# A minibinder at the surface of an Fe-S oxidoreductase

The target was an Fe-S oxidoreductase from Isosphaeraceae, possibly a single domain of the protein.

Target sequence: MGARPRGRSRGHREPDRRRGPHTAGPGARPGPGADRGRGRRFARRVACYAWASPTTSLGLLAGLLTLASGGGARVRRGALEFHGGFSRWFGGRCGFEAMTLGHVILGRSAFMLDVLRDHEQAHVRQVERWGPAFIPAYLIASYLAWRRGGHYYLDNWFERDARRAAGEDRR

Starting minibinder, 73 residues: MLRFTPVPLDPDELDRYRILSPEEAARIEEAFLEQQPEGYHVDKAVMRTDDGRRYVLARRPDGTFRLVEAVEQ

Structure prediction before any mutation:
């Protein structure tokens, strides 16, 4: 479940018991169940940040280097995006335009972060699911892809998942 | 008819581009996909804000990016 894998088809999942405009009007607004749902979503968000925090810490270190070297930062969709500076050099050295480390996304440029945001946000969801195990799991997925005769990056399950979430595989 | 001409991808100049809206992008992206070898992915149609020239930022099968200019014939 990433920011993009789905259309917005769920705007009307609220169970309706009832009918008629008067019942569904302004007075249908939230009671205790809505407050409980909001609290549950907040608790889930806190748990996701905590579970991803070891990997996020690596990202924050790179982000500090990025700021110290003249780069910039911004917040998008619950993740901290760094661009320029160290992130630009690191991406050039390693051959990526963007990279996700927990709730940090490093990009060579702000423009490329805008281009790739949906893809990288899928990786944020993966880190939220896998937590500290994400980096080892990613490397294992690359190894398995290579062992099966495929490309270690393009056929990596995490990259295929991110491309699906961003709509990139519809060819 | 659109023709597509490769242009150098300069990381220092990317901030001079903006991503086209879906309406602006649709014809360009469709035309690019029809004219390109299999395996290319179109990530975004973009416009250079200085002069309004239009481009496609495309990903090669190996994952690297290429910038190509869309020129009206």
């Amino acid at each position: 479940m990433g920011a993009r894998p789905r259309g917005r088809s769920r705007g009307h999942r609220e169970p309706d018991r009832r009918r008629g405009p008067h019942t569904a009007g302004p007075g249908a607004r939230p009671g205790p169940g809505a407050d409980r749902g909001r609290g549950r979503r907040f608790a889930r968000r806190v748990a996701c940040y905590a579970w991803a925090s070891p990997t996020t810490s690596l990202g924050l270190l790179a982000g500090l280097l990025t700021l110290a070297s003249g780069g910039g930062a911004r917040v998008r969709r619950g993740a901290l995006e760094f661009h320029g500076g160290f992130s630009r050099w690191f991406g050039g050295r390693c051959g990526f335009e963007a990279m996700t480390l927990g709730h940090v996304i490093l990009g060579r440029s702000a423009f490329m972060l805008d281009v790739l945001r949906d893809h990288e946000q899928a990786h944020v969801r993966q880190v939220e699911r896998w937590g500290p195990a994400f980096i080892p799991a990613y490397l294992i997925a690359s190894y398995l892809a290579w062992r099966r005769g495929g490309h270690y990056y393009l056929d990596n399950w995490f990259e295929r998942d991110a491309r699906r979430a961003a709509g990139e595989d519809r060819r | 008819m659109l023709r597509f001409t490769p242009v150098p991808l300069d990381p220092d100049e990317l901030d001079r581009y903006r991503i086209l809206s879906p309406e602006e992008a649709a014809r360009i992206e469709e035309a690019f996909l029809e004219q390109q070898p299999e395996g290319y992915h179109v990530d975004k149609a973009v416009m250079r804000t200085d002069d309004g020239r239009r481009y496609v930022l495309a990903r090669r099968p190996d994952g690297t990016f290429r910038l190509v200019e869309a020129v009206e014939q």

The site centred on a helix of the target that presented the nonpolar side chains F111, M112, V115 and L116. Binder residues L14, Y17, I19, K44, V46, L57 and F65 covered this patch, while binder D12 and R59 formed salt bridges with target R88 and E168, respectively.

Every structure and effect on binding described here came from computation, not experiment. Each variant carried substitutions in the binder and was compared with the template, the best design up to that point.

## The hydrophobic helix and its margins

The first variant combined L to V at position 14, G to R at position 63 and F to W at position 65, and gave a large predicted loss. In the template, L14 on the first helix lay against target F111 and M112. On the fifth strand, G63 grazed target L154, and F65 met target E97, M112 and L116. The variant had no reliable pose. Resizing two side chains around target M112 may have spoiled the fit.

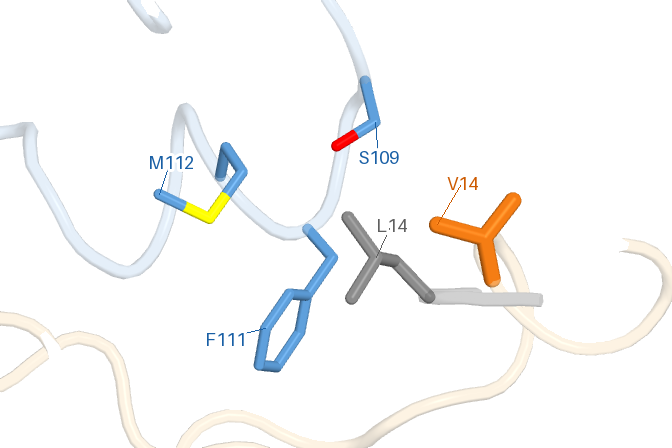
L to V at position 14, laid onto the template's pose, with the old side chain gray, the new one orange and target S109, F111 and M112 blue. Throughout, dashed lines are the polar contacts of just the one model drawn; only those that persist from model to model count as bonds in the text.

Y to F at position 17, made alone, scored far below the template. This second-strand tyrosine had rested on target F111. Phenylalanine retains the ring and lacks only the hydroxyl, yet the binder could no longer be placed with confidence, a result the contacts did not explain.

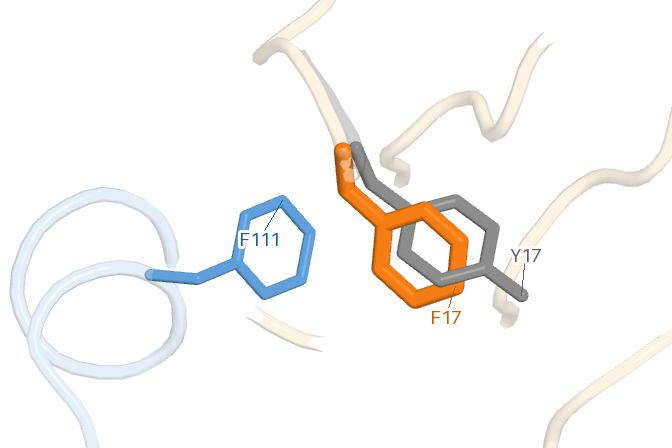
Y to F at position 17 beside target F111, laid onto the template's pose.

With D to R at position 12, L to R at position 14 and I to M at position 19, predicted binding was greatly reduced. Binder D12 had paired with target R88, and binder I19 had lain against target D114 and V115. No dependable pose emerged. Plausibly, one arginine repelled target R88 while the other brought charge onto the nonpolar patch.

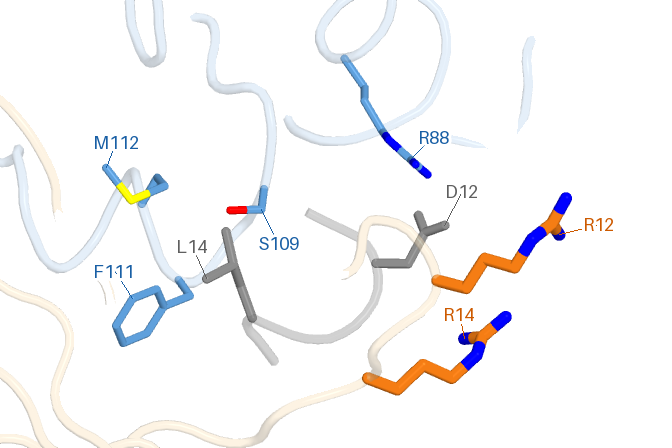
D to R at position 12 and L to R at position 14, laid onto the template's pose near target R88, F111 and M112.

## The third strand and its neighbours

H to V at position 41 was predicted to be severely damaging. The histidine, on the third strand, had only brushed target E168, D169 and R171. Valine offers no polar group to such charged neighbours, but the variant's pose was too uncertain to establish a cause.

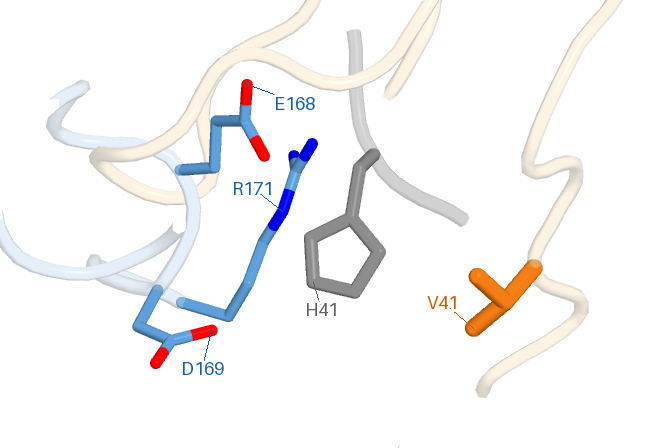
H to V at position 41, laid onto the template's pose near target E168, D169 and R171.

Y to R at position 17, D to M at position 43 and P to V at position 61 together brought a predicted loss. Binder R17 scarcely reached target F111, M43 lost the aspartate's light contact with target V115, and loop residue V61 skimmed target L154 as proline had. The binder shifted, its M47 replacing V46 against target F111. Losing the ring at position 17 may have outweighed the new packing.

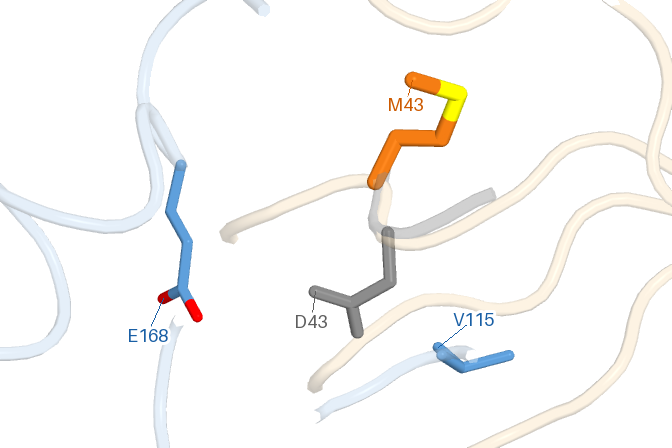
D to M at position 43, with target V115 and E168.

The modelled interaction became much weaker with D to E at position 12, Y to S at position 17 and K to N at position 44. No trustworthy pose remained. Glutamate preserved the charge facing target R88, so likelier causes were the smaller side chains where binder Y17 had covered target F111 and binder K44 had leaned on target V115.

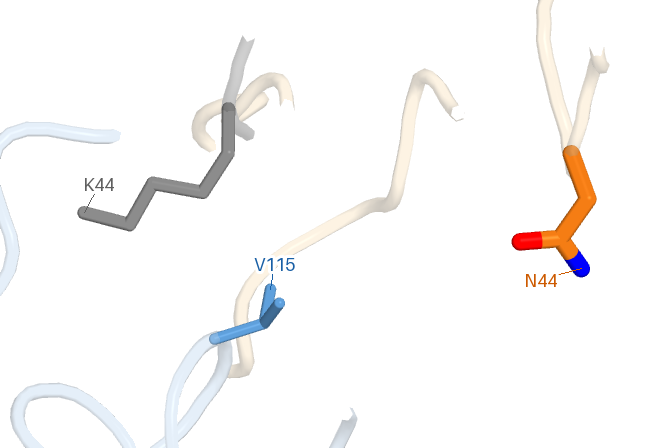
K to N at position 44 near target V115, laid onto the template's pose.

D to I at position 43, on its own, produced a predicted gain and was carried forward. Whereas aspartate had hardly touched target V115, isoleucine packed against both it and target S9. The pose shifted, and binder E29 gained a salt bridge to target R170. A branched nonpolar residue favors strand geometry and probably suited the neighbouring valine better than a carboxylate did. The earlier methionine, tested in mixed company, had made no such contact.

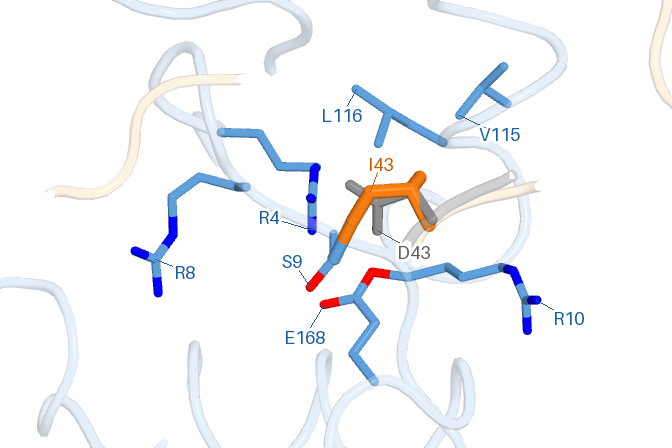
D to I at position 43, with target S9, V115, L116 and E168.

## The fourth strand and the target's charged ends

F was next placed on the fourth strand: R to F at position 59 scored far below the new template. The arginine had lain along target R8, close to the like charge of target R163. Phenylalanine met target L154 instead, and the binder moved. Despite new packing elsewhere, it lost the salt bridge from its E29 and a hydrogen bond from its H41 to the backbone of target E168. The bulky ring may have cost more than relief from repulsion returned.

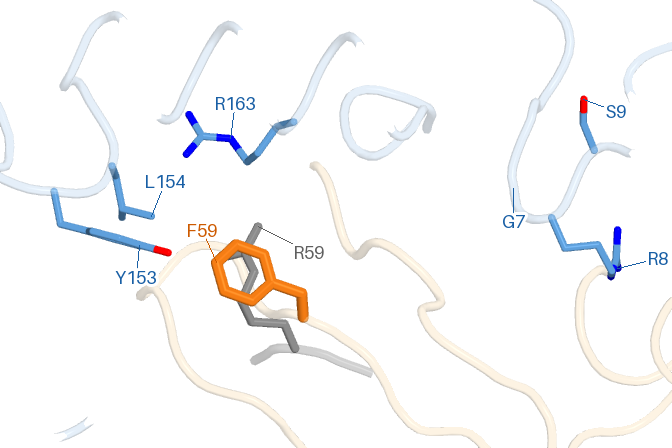
R to F at position 59, with target R8, L154 and R163.

A large predicted loss followed L to Y at position 33, I to T at position 43 and F to S at position 65. Binder L33, on the second helix, had only grazed target R170, but binder F65 had packed against target G7, R8, E97 and M112. The variant could not be positioned reliably, perhaps because two nonpolar contact residues had become smaller and polar.

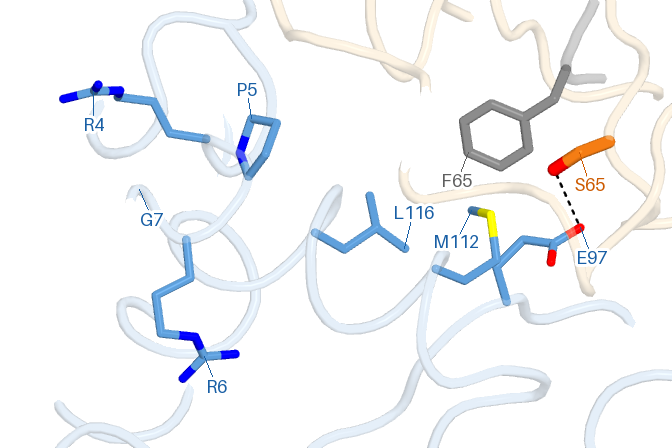
F to S at position 65, with target G7, E97, M112 and L116.

L to E at position 33, K to A at position 44 and R to V at position 59 sharply reduced predicted binding. They removed positive charges near target R10 and R163, but also shortened the side chains resting on target V115 and R8. Lost packing may have dominated, although no credible pose was available to show it.

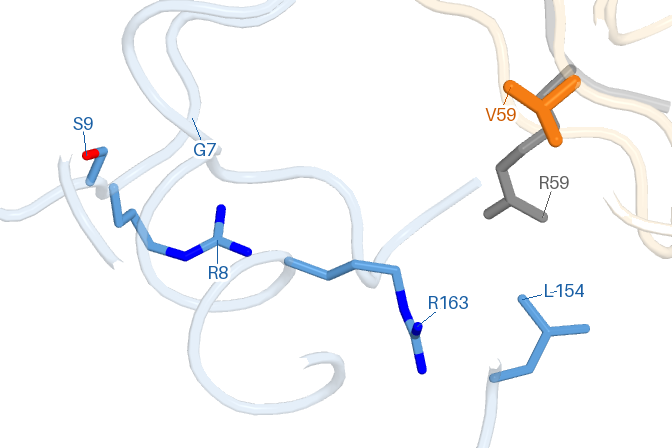
R to V at position 59, with target R8, L154 and R163.

L to M at position 9, H to V at position 41 and R to I at position 59 improved predicted binding, and this variant became the template. Binder M9 reached from a loop to target M112, where leucine had made no steady contact. V41 exchanged the histidine's contacts with target E168 and D169 for packing on target R163 and R170. I59 only brushed target L154, but removed a positive charge near target R163.

In the shifted pose, binder E29 lost its salt bridge, L33 met target D169, and binder G39 and Y40 formed backbone hydrogen bonds with target R171. These bonds may have contributed, but no single substitution could be credited. Valine at position 41 had been damaging alone, so its effect apparently depended on its surroundings.

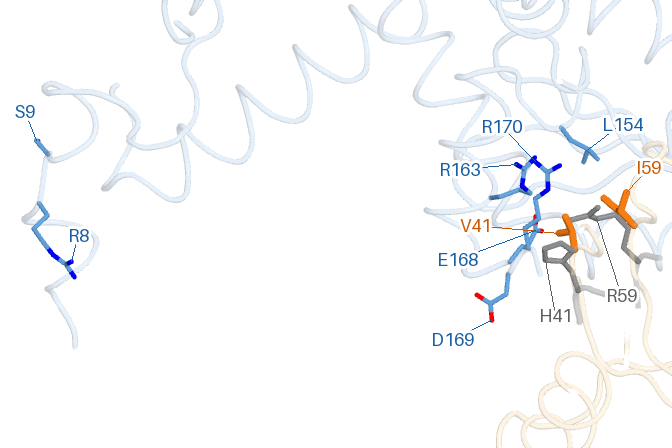
H to V at position 41 and R to I at position 59, with target L154, R163, E168, D169 and R170.

## The surface around target F111

P to E at position 6, Y to F at position 17 and R to K at position 18 were predicted to be highly damaging. Locally, little changed: position 6 on the first strand stayed clear of the target, F17 packed on target F111, and K18 grazed it as arginine had. Farther away, binder E29 regained its salt bridge, but the backbone bonds to target R171 and the packing on target D169 disappeared, possibly accounting for the loss.

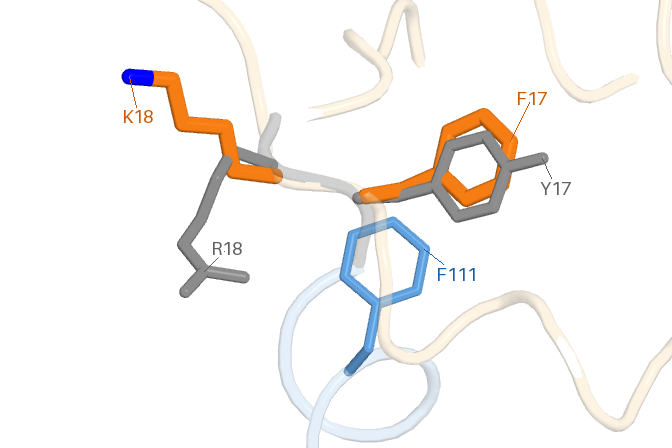
Y to F at position 17 and R to K at position 18, with target F111.

Y to F at position 17 and R to K at position 18, now joined by E to Q at position 29, also scored far below the template. Binder F17 stayed on target F111, K18 made no steady contact, and Q29 lightly touched target R170. The same contacts with target D169 and R171 vanished, casting suspicion on the shared substitutions.

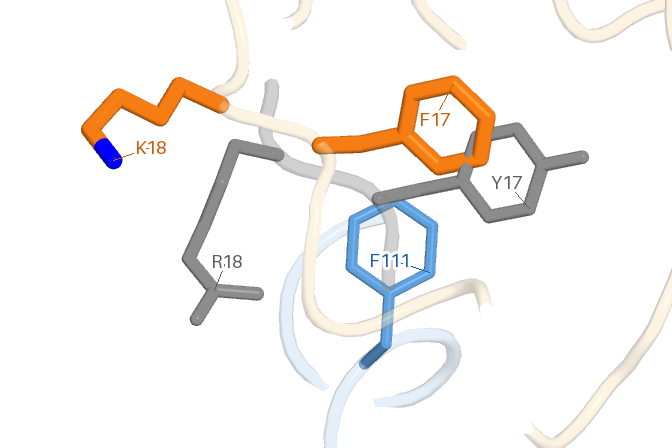
Target F111 beside Y to F at position 17 and R to K at position 18.

P to E at position 11, D to L at position 12 and K to V at position 44 made the modelled interaction far weaker. The binder adopted a different pose. Its E11 lost proline's light contacts with target R88 and R108, L12 settled on target F111, and V44 only skimmed target V115. The lost salt bridge to target R88 may have helped orient the binder.

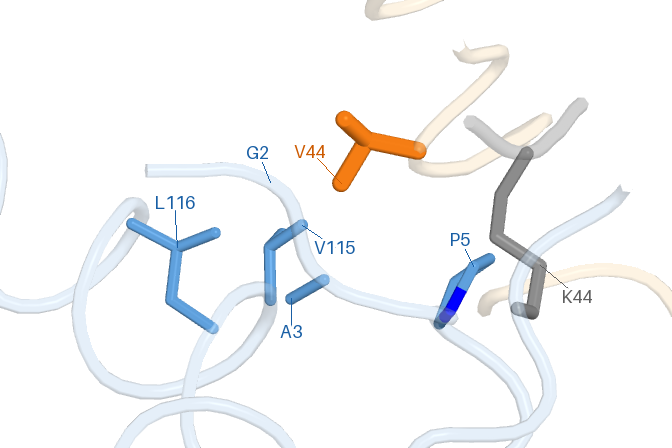
K to V at position 44 near target V115 and L116, with the old binder laid onto the new pose.

P to E at position 6, Y to F at position 17 and R to E at position 66 yielded a predicted gain, and all were retained. Binder F17 kept the contact with target F111, I19 gained one with the same residue, and L57 returned to target V115. Neither position 6 nor fifth-strand position 66 touched the target steadily, before or after, though added negative charge might have suited this arginine-rich protein. Phenylalanine at position 17 was thus tolerated here, suggesting that K18 had been harmful or that E66 compensated.

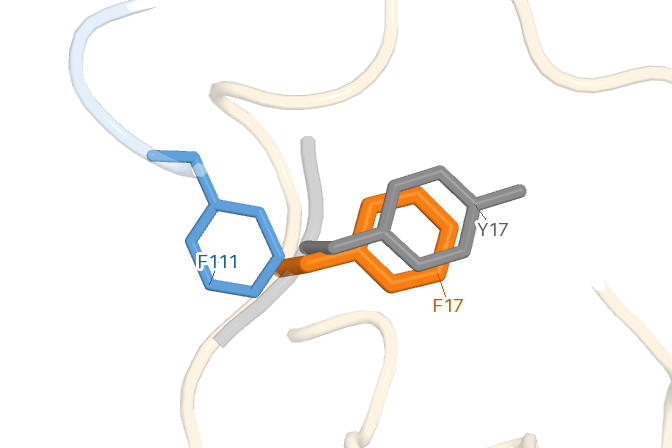
Y to F at position 17, with target F111.

R to L at position 18 caused a large predicted loss. Arginine had barely reached target F111, and leucine made no lasting contact. The pose shifted: binder K44 gained a salt bridge to target E168, but I19 left target D114 and V115, and L33 lost a backbone hydrogen bond to target R171. Together with the lysine variants, this suggested an indirect role for binder R18 that charge alone did not supply.

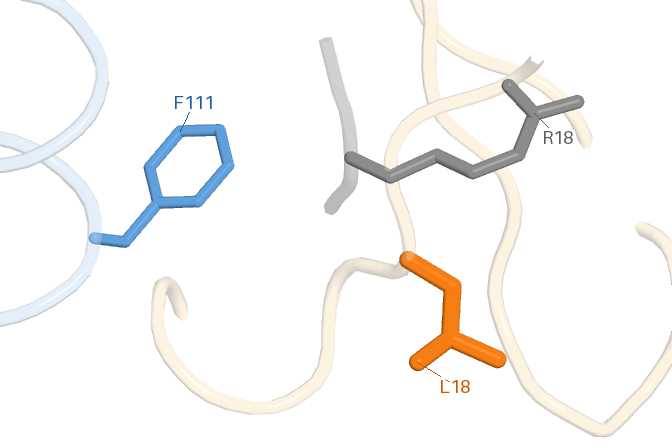
R to L at position 18, with target F111.

## The interface as a whole

The best design scored far above the start. It had acquired I43, then M9, V41 and I59, and finally E6, F17 and E66.

Final sequence: MLRFTEVPMDPDELDRFRILSPEEAARIEEAFLEQQPEGYVVIKAVMRTDDGRRYVLAIRPDGTFELVEAVEQ

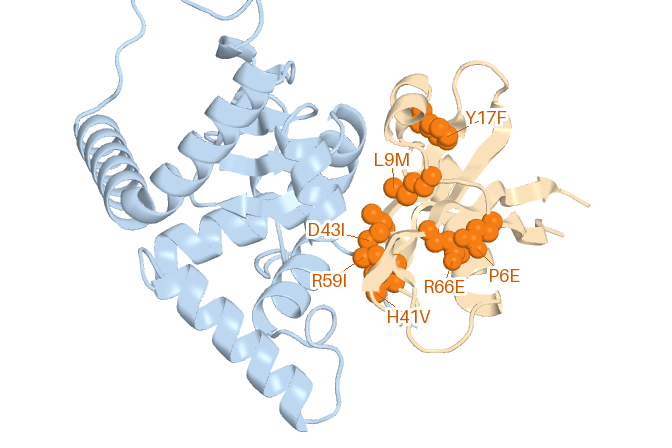
The final complex, with the target pale blue, the binder pale orange and side chains that differ from the start as orange spheres.

The predictions favored a nonpolar cover for target F111, M112, V115 and L116: aromatic rings at binder positions 17 and 65, methionine at 9, aliphatic side chains at 14, 19, 46 and 57, and the long lysine at 44. At one edge they favored an aspartate at position 12, paired with target R88. At the other they favored branched nonpolar residues at 41, 43 and 59 in combination, with the binder's backbone hydrogen bonded to target D169 and R171.

They argued against small or charged replacements in the nonpolar cover, an aromatic ring at position 59, and replacing binder R18 despite its scant contact. Most of these preferences came from combined substitutions, and positions 17 and 41 showed that the same substitution could fare very differently in another setting.